# An antibody Fv against an ASCH domain-containing protein, edit by edit

Our target is an ASCH domain-containing protein with this sequence: MNILTLSIKQKYFDEILAGKKTHEYREIRPTNAKKYITYLCGGKEYPADAELPEEGEAELKPIKYDAIKLLTGAYTGKRPYIIVEVKNAEAVILTDENGNDIVYEHQGEEYLAAQMDYTLGKILEKHID

Our binder is an antibody Fv, which starts as: VH: EVQLVESGGGLVQPGGSLRLSCAASGFSFSSYKMNWVRQAPGKGLEWVGQIVTKLNDYTTHYAESVKGRFTISRDDSKNSLYLQMNSLKTEDTAVYYCARGSNLMQPGIRYWGQGTTVTVSS VL: DIVMTQTPLSLSVTPGQPASISCKSSQSLLTKSGKNRLNWVLQKPGQSPQRLIYEASNRYSGVPDRFSGSGSGTDFTLKISRVEAEDVGVYYCMQTYQLLTFGQGTKLEIK

Here is the predicted structure of the unmutated complex.
């Protein structure tokens, strides 16, 4: 089982427990993209932080996770967590209210703003004591 | 391999309606905003409009020449893009291309369909 | 809206000679990070448009190195160092800074 580990604020943690929150959104930035996506280029997958071949085109591909481990509470000590099934994962390109691309600059390069949309399923494990 | 295939073109009278479709394959359709571009006979390329992704509520934007008459929609479950054209005018006569929008690494239009022809004539 | 103006609108070139196409925008296409939202597109006779140059100067994969783009802000140039018969068609500049706008096109022919 491939599990993504993330921290989450207590409010959203509780909403998932209550079944009120069925999607988890995570902004994709140059500094964190490696845990969410790969690039498919010339038939080969590359980590998001790899140097891509100059020829060909890079297509975004979400990393397949079966579940997300969501931790809340203080970083020190035993943090409460849940493990939640991932039913679907999409990486989507963000636009502003005028329909233009939103970009981030990182180390002199522009990256399109994107967001992961994880569709959540069953709570597989609870560790909340 | 990325492919975009337009269909639904034909002959229609002024004031009529027509619905174009674009079938997409070879990429994650739901991840990208999509565009319609047209080319009148003997003329240059003209952007018609776009539809963004579900995360941005499928909002649409149109060239002034088609606002209020054309509606872009998409069905991500069918990997399909649509153009509903109402109140057609003779100046809407063109080849209509479906085009994939922004790429996470390289913005701009990268892929074009083969086009479908709309003729608005009495 | 951003207006894109190409010159010349038609160009007739002896094989092996250079060609140069100008594209001017009504406002700057330069982003805060120093990238130009300007692309070049080629439409060969009887074909769909095909990509050529992105971000003013970067060739797409498979584009011959005789094609080069330059310029920044509002003034851009596409050059072909040595025109070949396969280069005939209509060249469009396209801005992606604010939605999309095309230039009028430049028809390249062989003399």
């Amino acid at each position: 089982m491939n599990i993504l580990t993330l921290s989450i604020k207590q409010k959203y943690f509780d909403e998932i427990l209550a079944g009120k929150k069925t999607h988890e959104y995570r902004e994709i930035r140059p500094t964190n993209a490696k845990k969410y996506i790969t690039y498919l280029c010339g038939g080969k997958e590359y980590p998001a932080d790899a140097e891509l071949p100059e020829e060909g085109e890079a297509e975004l591909k979400p990393i397949k996770y079966d579940a997300i481990k969501l931790l809340t509470g203080a970083y020190t000590g035993k943090r409460p967590y849940i493990i939640v099934e991932v039913k679907n994962a999409e990486a989507v390109i963000l636009t502003d209210e005028n329909g233009n691309d939103i970009v981030y600059e990182h180390q002199g390069e522009e990256y399109l703003a994107a967001q992961m949309d994880y569709t959540l399923g069953k709570i597989l494990e609870k560790h909340i004591d | 391999e990325v492919q975009l295939v337009e269909s639904g073109g034909g002959l229609v009278q002024p004031g009529g309606s027509l619905r174009l479709s674009c079938a997409a394959s070879g990429f994650s359709f739901s991840s990208y905003k999509m565009n319609w571009v047209r080319q009148a006979p003997g003329k240059g390329l003209e952007w018609v409009g776009q539809i963004v992704t579900k995360l941005n509520d499928y909002t649409t934007h149109y060239a002034e020449s088609v606002k209020g008459r054309f509606t872009i929609s998409r069905d991500d479950s069918k990997n399909s893009l649509y153009l509903q054209m109402n109140s057609l005018k003779t100046e809407d006569t063109a080849v209509y291309y479906c085009a994939r929008g922004s790429n996470l690494m390289q913005p701009g239009i990268r892929y074009w369909g083969q086009g479908t022809t709309v003729t608005v004539s009495s | 809206d951003i207006v894109m103006t190409q010159t010349p609108l038609s160009l007739s070139v002896t094989p092996g000679q250079p060609a140069s196409i100008s594209c001017k925008s009504s406002q700057s296409l330069l982003t805060k990070s120093g990238k130009n939202r300007l692309n070049w597109v080629l439409q060969k006779p009887g074909q769909s448009p095909q990509r050529l140059i992105y971000e003013a100067s970067n060739r797409y994969s498979g584009v011959p190195d005789r094609f080069s783009g330059s310029g920044s802000g509002t003034d851009f140039t596409l050059k072909i160092s040595r025109v070949e018969a396969e280069d005939v068609g209509v060249y469009y500049c396209m801005q992606t800074y604010q939605l999309l706008t095309f230039g009028q096109g430049t028809k390249l022919e062989i003399k």

The site spans the target's strands and loops from Glu90 to Asp117, the stretch from Glu55 to Leu60, and scattered residues between Tyr25 and Tyr39. Binder residues carry H: for the heavy chain or L: for the light chain, and residues without a prefix belong to the target. Numbering runs sequentially along each chain.

Every structure here, and every rise or fall in binding, is a computational prediction that no measurement has confirmed. Each trial edits the current lead, the best design so far, and is compared with it.

## The heavy-chain loops

We begin with two edits in CDR-H2, H:threonine 53 to methionine and H:leucine 55 to phenylalanine. Computed binding goes down, so we keep the starting design. Both side chains grow, and position 53 loses a hydroxyl. But neither design can be placed reliably on the target, so we have no contacts to explain the result.

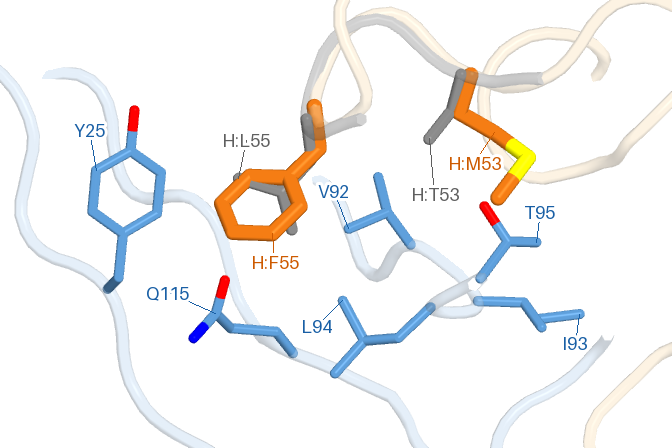
H:threonine 53 to methionine and H:leucine 55 to phenylalanine near Tyr25, Val92, Ile93 and Leu94, with old side chains gray, new ones orange and target residues blue. Here and below, any dashes link polar atoms that lie close in one sampled model; some don't hold up in repeat predictions, and the text doesn't count them.

The second trial moves to CDR-H3, with H:leucine 104 to tryptophan and H:tyrosine 111 to phenylalanine. The pair is predicted to boost binding, and both edits enter the current lead.

Now we have a complex definite enough to read. H:Trp104 settles among Ile28, Arg29, Pro30, Ala33, Ile37, Tyr39, Leu60, Tyr111, Leu112 and Ala114. Its backbone and its side chain both hydrogen-bond to the backbone of Leu112. An indole suits such a pocket, offering a broad nonpolar face and an NH donor. H:Phe111, meanwhile, rests against Glu57. It is tempting to credit the tryptophan, but the edits arrive together, and we cannot see what the old residues were touching.

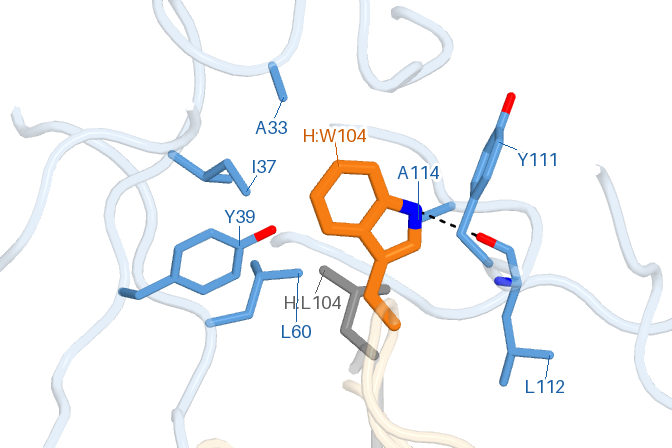
H:leucine 104 to tryptophan among Ala33, Ile37, Tyr39, Leu60, Tyr111, Leu112 and Ala114.

Next comes H:asparagine 56 to tryptophan. Computed binding goes down sharply, and the edit is dropped. H:Asn56 lies against Thr95 and hydrogen-bonds to its side chain and backbone. The variant has no dependable placement, but we can infer that a bulky ring fits poorly at such a close polar contact.

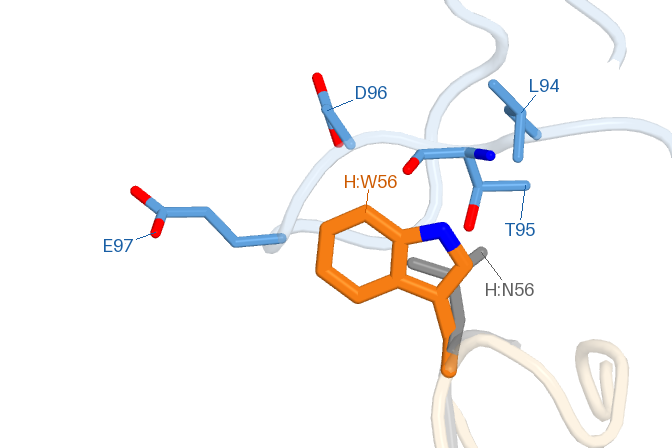
H:asparagine 56 to tryptophan beside Leu94, Thr95, Asp96 and Glu97.

The fourth trial combines H:asparagine 103 to isoleucine with H:arginine 110 to lysine. It is predicted to diminish binding greatly, so the current lead stands. There, H:Asn103 hydrogen-bonds to the backbone of Ala58, and H:Arg110 forms a salt bridge with Glu57. Isoleucine's side chain cannot make that hydrogen bond, while lysine keeps the charge but changes its reach and shape. Either could matter, and the variant's position is too uncertain to tell us which.

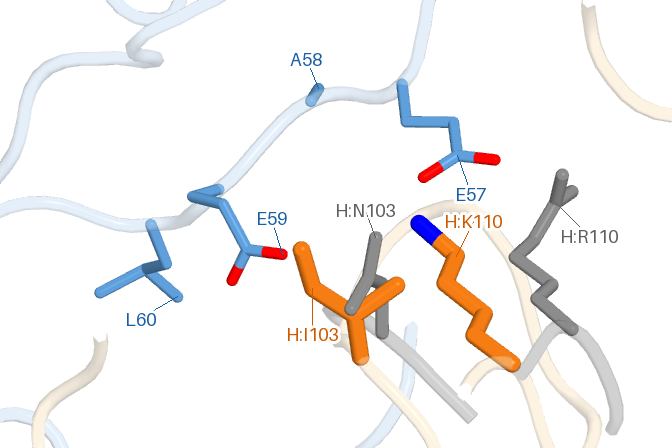
H:asparagine 103 to isoleucine and H:arginine 110 to lysine alongside Glu57, Ala58, Glu59 and Leu60.

## CDR-L1 and CDR-H3, around Asp101 to Leu112

On the light chain, we try L:lysine 35 to arginine. Computed binding goes down, and lysine stays. L:Lys35 hydrogen-bonds to the backbone of Gly108 and leans on Glu110. We have no trustworthy view of the arginine's contacts, but since the charge is unchanged, the shape of its broader head is a plausible cause.

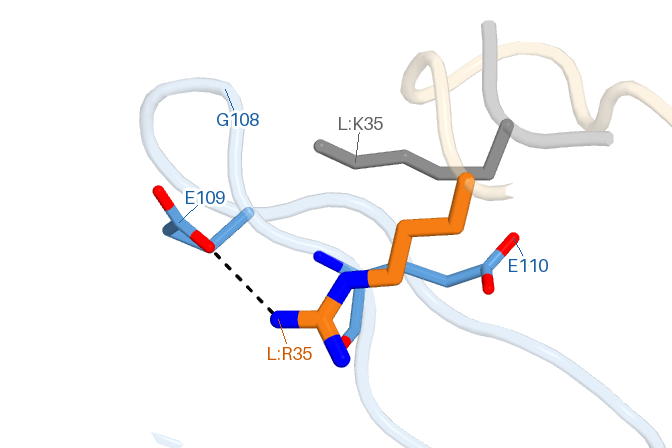
L:lysine 35 to arginine next to Gly108, Glu109 and Glu110.

The sixth trial pairs H:serine 102 to glutamine with H:tryptophan 104 to leucine. Computed binding holds about level, and we keep the current lead.

Look at the exchange. Leucine touches Leu60, Ile93 and Ala114, giving up much of the pocket and the hydrogen bonds to Leu112. At position 102, serine only grazes Ile93, Asp101 and Leu112, whereas glutamine reaches Asp101 with a hydrogen bond. Perhaps a gain offsets a loss, or perhaps tryptophan matters less than its contacts suggest. This trial cannot separate those readings.

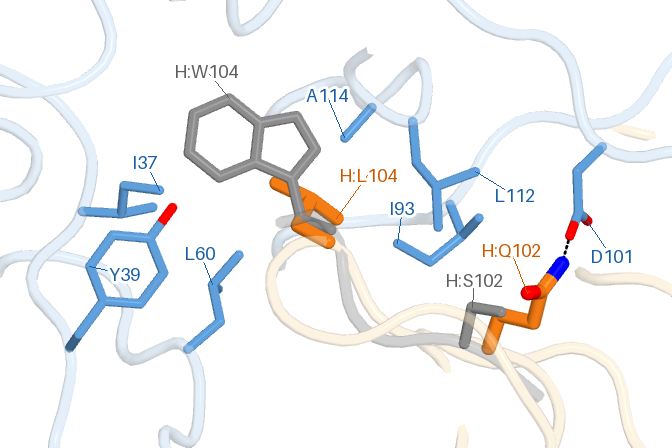
H:serine 102 to glutamine and H:tryptophan 104 to leucine with Tyr39, Leu60, Ile93, Asp101, Leu112 and Ala114.

In the same loop, we now take H:serine 102 to methionine and H:methionine 105 to isoleucine. Together they are predicted to diminish binding, and neither is kept. H:Met105 lies against the target's Tyr111, a contact that branched isoleucine may reproduce poorly, and methionine at 102 offers no hydrogen-bond donor to nearby Asp101. Both ideas are inferences, because this variant has no well-defined complex.

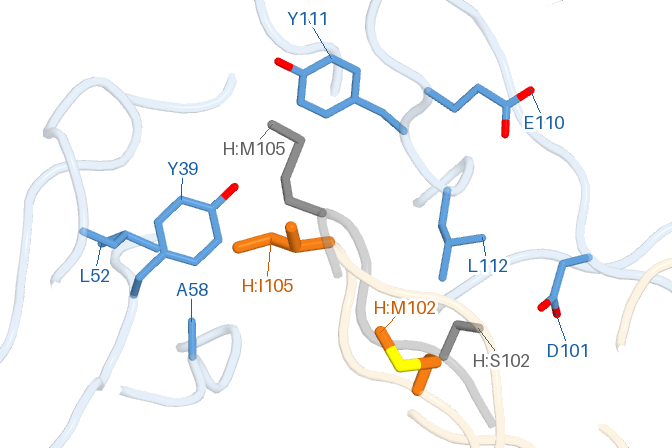
H:serine 102 to methionine and H:methionine 105 to isoleucine near Tyr39, Asp101, Glu110, Tyr111 and Leu112.

## Acidic patches and the face opposite CDR-H2

The eighth trial edits both chains, with H:phenylalanine 111 to threonine and L:serine 33 to asparagine. Computed binding goes down, leaving the current lead unchanged. H:Phe111 touches Glu57, and L:Ser33 touches Glu105. One edit removes a ring and the other enlarges a small side chain, but the new contacts are unresolved and we cannot assign the loss to either.

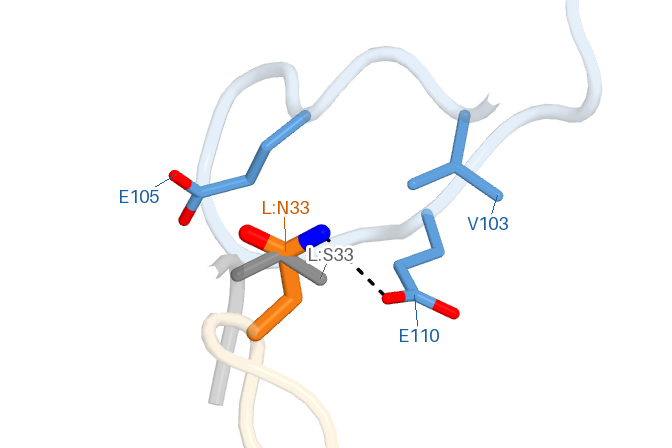
L:serine 33 to asparagine beside Val103, Glu105 and Glu110.

Now consider H:leucine 55 to tyrosine with L:serine 33 to leucine. This combination is predicted to diminish binding substantially, and we set it aside. H:Leu55 nestles against Tyr25, Val92, Leu94 and Gln115, a largely nonpolar patch that tyrosine may overfill. Leucine at L:33 would put a greasy group beside Glu105. The variant cannot be positioned with confidence. Both positions have now appeared twice in unfavorable trials, though always with a second edit.

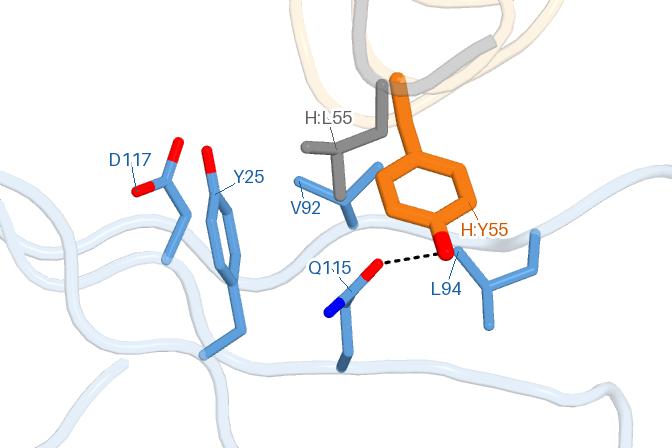
H:leucine 55 to tyrosine with Tyr25, Val92, Leu94, Gln115 and Asp117.

The tenth trial is L:arginine 37 to asparagine. Computed binding goes down steeply, so arginine remains. L:Arg37 forms salt bridges with Asp101 and Glu110. Although the variant's arrangement is uncertain, a short, neutral asparagine cannot supply those bridges, which probably explains the loss.

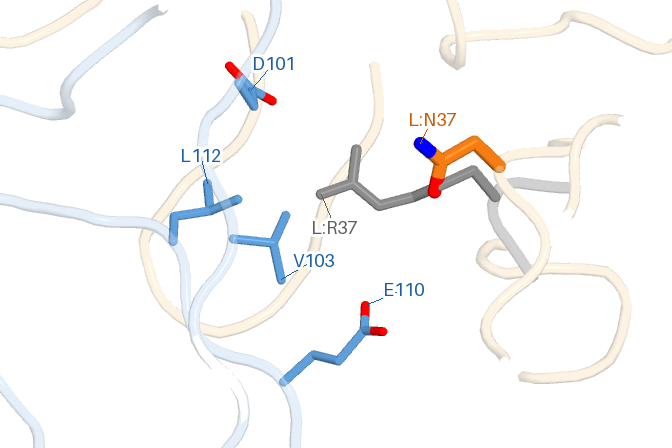
L:arginine 37 to asparagine near Asp101, Val103, Glu110 and Leu112.

Back in CDR-H2, we try H:valine 52 to histidine. It is predicted to diminish binding by a large margin, and valine stays. H:Val52 merely brushes Thr95 and Gly99, so lost contacts hardly explain the result, and we have no reliable complex for histidine. There may simply be too little room for a ring.

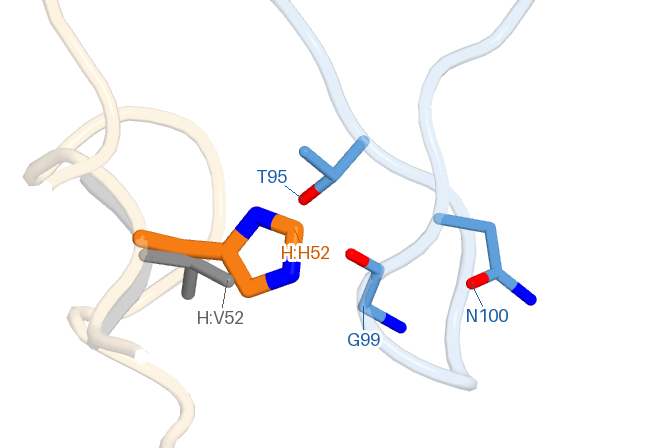
H:valine 52 to histidine, with the variant laid onto the earlier design's pose, beside Thr95, Gly99 and Asn100.

The twelfth trial is H:asparagine 56 to serine. Computed binding goes up sharply, and this variant becomes the current lead.

Serine keeps the hydrogen bonds to the side chain and backbone of Thr95, without asparagine's packing against that residue. Elsewhere, H:Lys54 gains salt bridges with Glu90 and Asp117, and H:Gln106 comes into contact with Ala58. A reasonable inference is that the smaller residue lets the loop seat better while preserving its polar contacts. That also fits the tryptophan result at this position. Notice that the new contacts all belong to residues that were not edited.

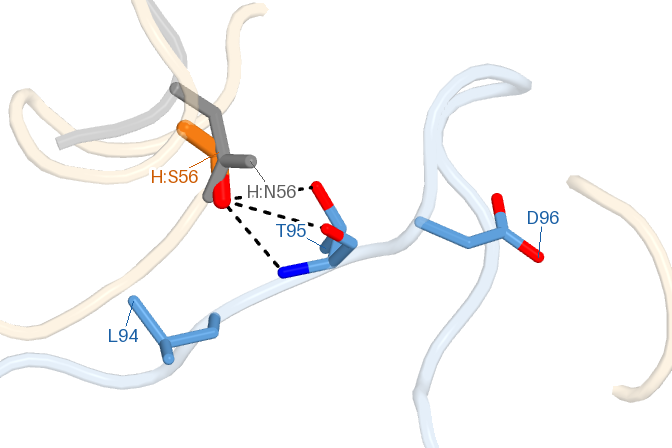
H:asparagine 56 to serine next to Leu94, Thr95 and Asp96.

## The CDR-H3 pocket and its rim

From this design we take H:serine 31 to isoleucine and H:tryptophan 104 to tyrosine. Computed binding goes down a long way, and both edits are discarded. H:Ser31, in CDR-H1, hydrogen-bonds through its side chain to the backbone of Ala91 and pairs backbone to backbone with Ile93. Isoleucine removes that hydroxyl, while tyrosine may match neither the indole's fit in the pocket nor its bond to Leu112. With two edits and no settled placement, we cannot divide the blame.

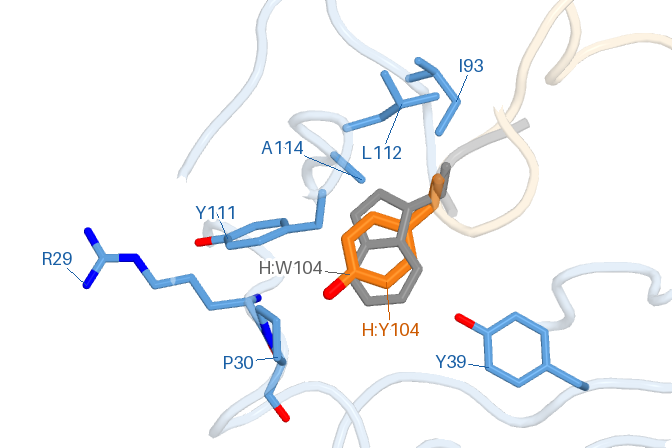
H:tryptophan 104 to tyrosine among Arg29, Pro30, Tyr39, Ile93, Tyr111, Leu112 and Ala114.

The fourteenth trial is H:serine 102 to histidine. It is predicted to diminish binding greatly, so serine stays. Where serine makes only glancing contact, histidine hydrogen-bonds to Asp101 and presses against Asp101 and Leu112. L:Thr31 also gains contact with Glu110.

But look farther out. H:Lys54 loses its salt bridge with Glu90, H:Gln106 leaves Ala58, and L:Arg37 loses its packing against Asp101. The rigid ring may shift the wider interface in a way that flexible glutamine avoids, although glutamine was only tried alongside leucine at 104. A residue can gain contacts while the design as a whole fares worse.

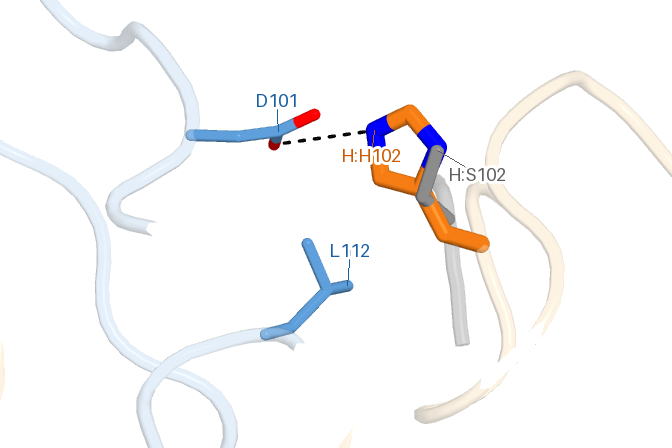
H:serine 102 to histidine beside Asp101 and Leu112.

## The whole interface

The best design comes from the twelfth trial. It carries H:asparagine 56 to serine, H:leucine 104 to tryptophan and H:tyrosine 111 to phenylalanine, and its predicted binding is far better than the starting design's.

Its sequence is: VH: EVQLVESGGGLVQPGGSLRLSCAASGFSFSSYKMNWVRQAPGKGLEWVGQIVTKLSDYTTHYAESVKGRFTISRDDSKNSLYLQMNSLKTEDTAVYYCARGSNWMQPGIRFWGQGTTVTVSS VL: DIVMTQTPLSLSVTPGQPASISCKSSQSLLTKSGKNRLNWVLQKPGQSPQRLIYEASNRYSGVPDRFSGSGSGTDFTLKISRVEAEDVGVYYCMQTYQLLTFGQGTKLEIK

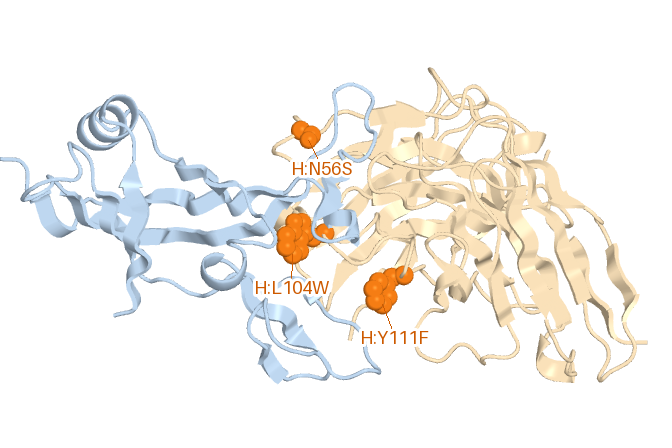
The whole final complex, with the target pale blue, the binder pale orange and the side chains that differ from the start as orange spheres.

So what does this target want? The predictions favor positive side chains facing its acidic ones. L:Arg37, between Asp101 and Glu110, has the most direct support. The confidently modelled interface also pairs H:Lys33 with Asp101, H:Lys54 with Glu90 and Asp117, H:Arg100 with Glu59, and H:Arg110 and L:Arg51 with Glu57. Shape counts too, since lysine is favored over arginine at L:35.

They favor nonpolar contact from H:Leu55 near Val92 and Leu94, and from H:104 in the pocket by Tyr39 and Leu60. Tryptophan fills that pocket more fully than leucine, though its gain comes jointly with H:Phe111, and leucine paired with H:Gln102 does about as well.

Finally, they favor compact residues where the binder approaches Ala91 to Asp101: a hydrogen-bonding serine at H:56, valine at H:52, serine over histidine at H:102 and, less certainly, serine at H:31. They argue against removing the charge at L:37, and against putting rings at H:52, H:56 or H:102, even where the existing residue seems to do little.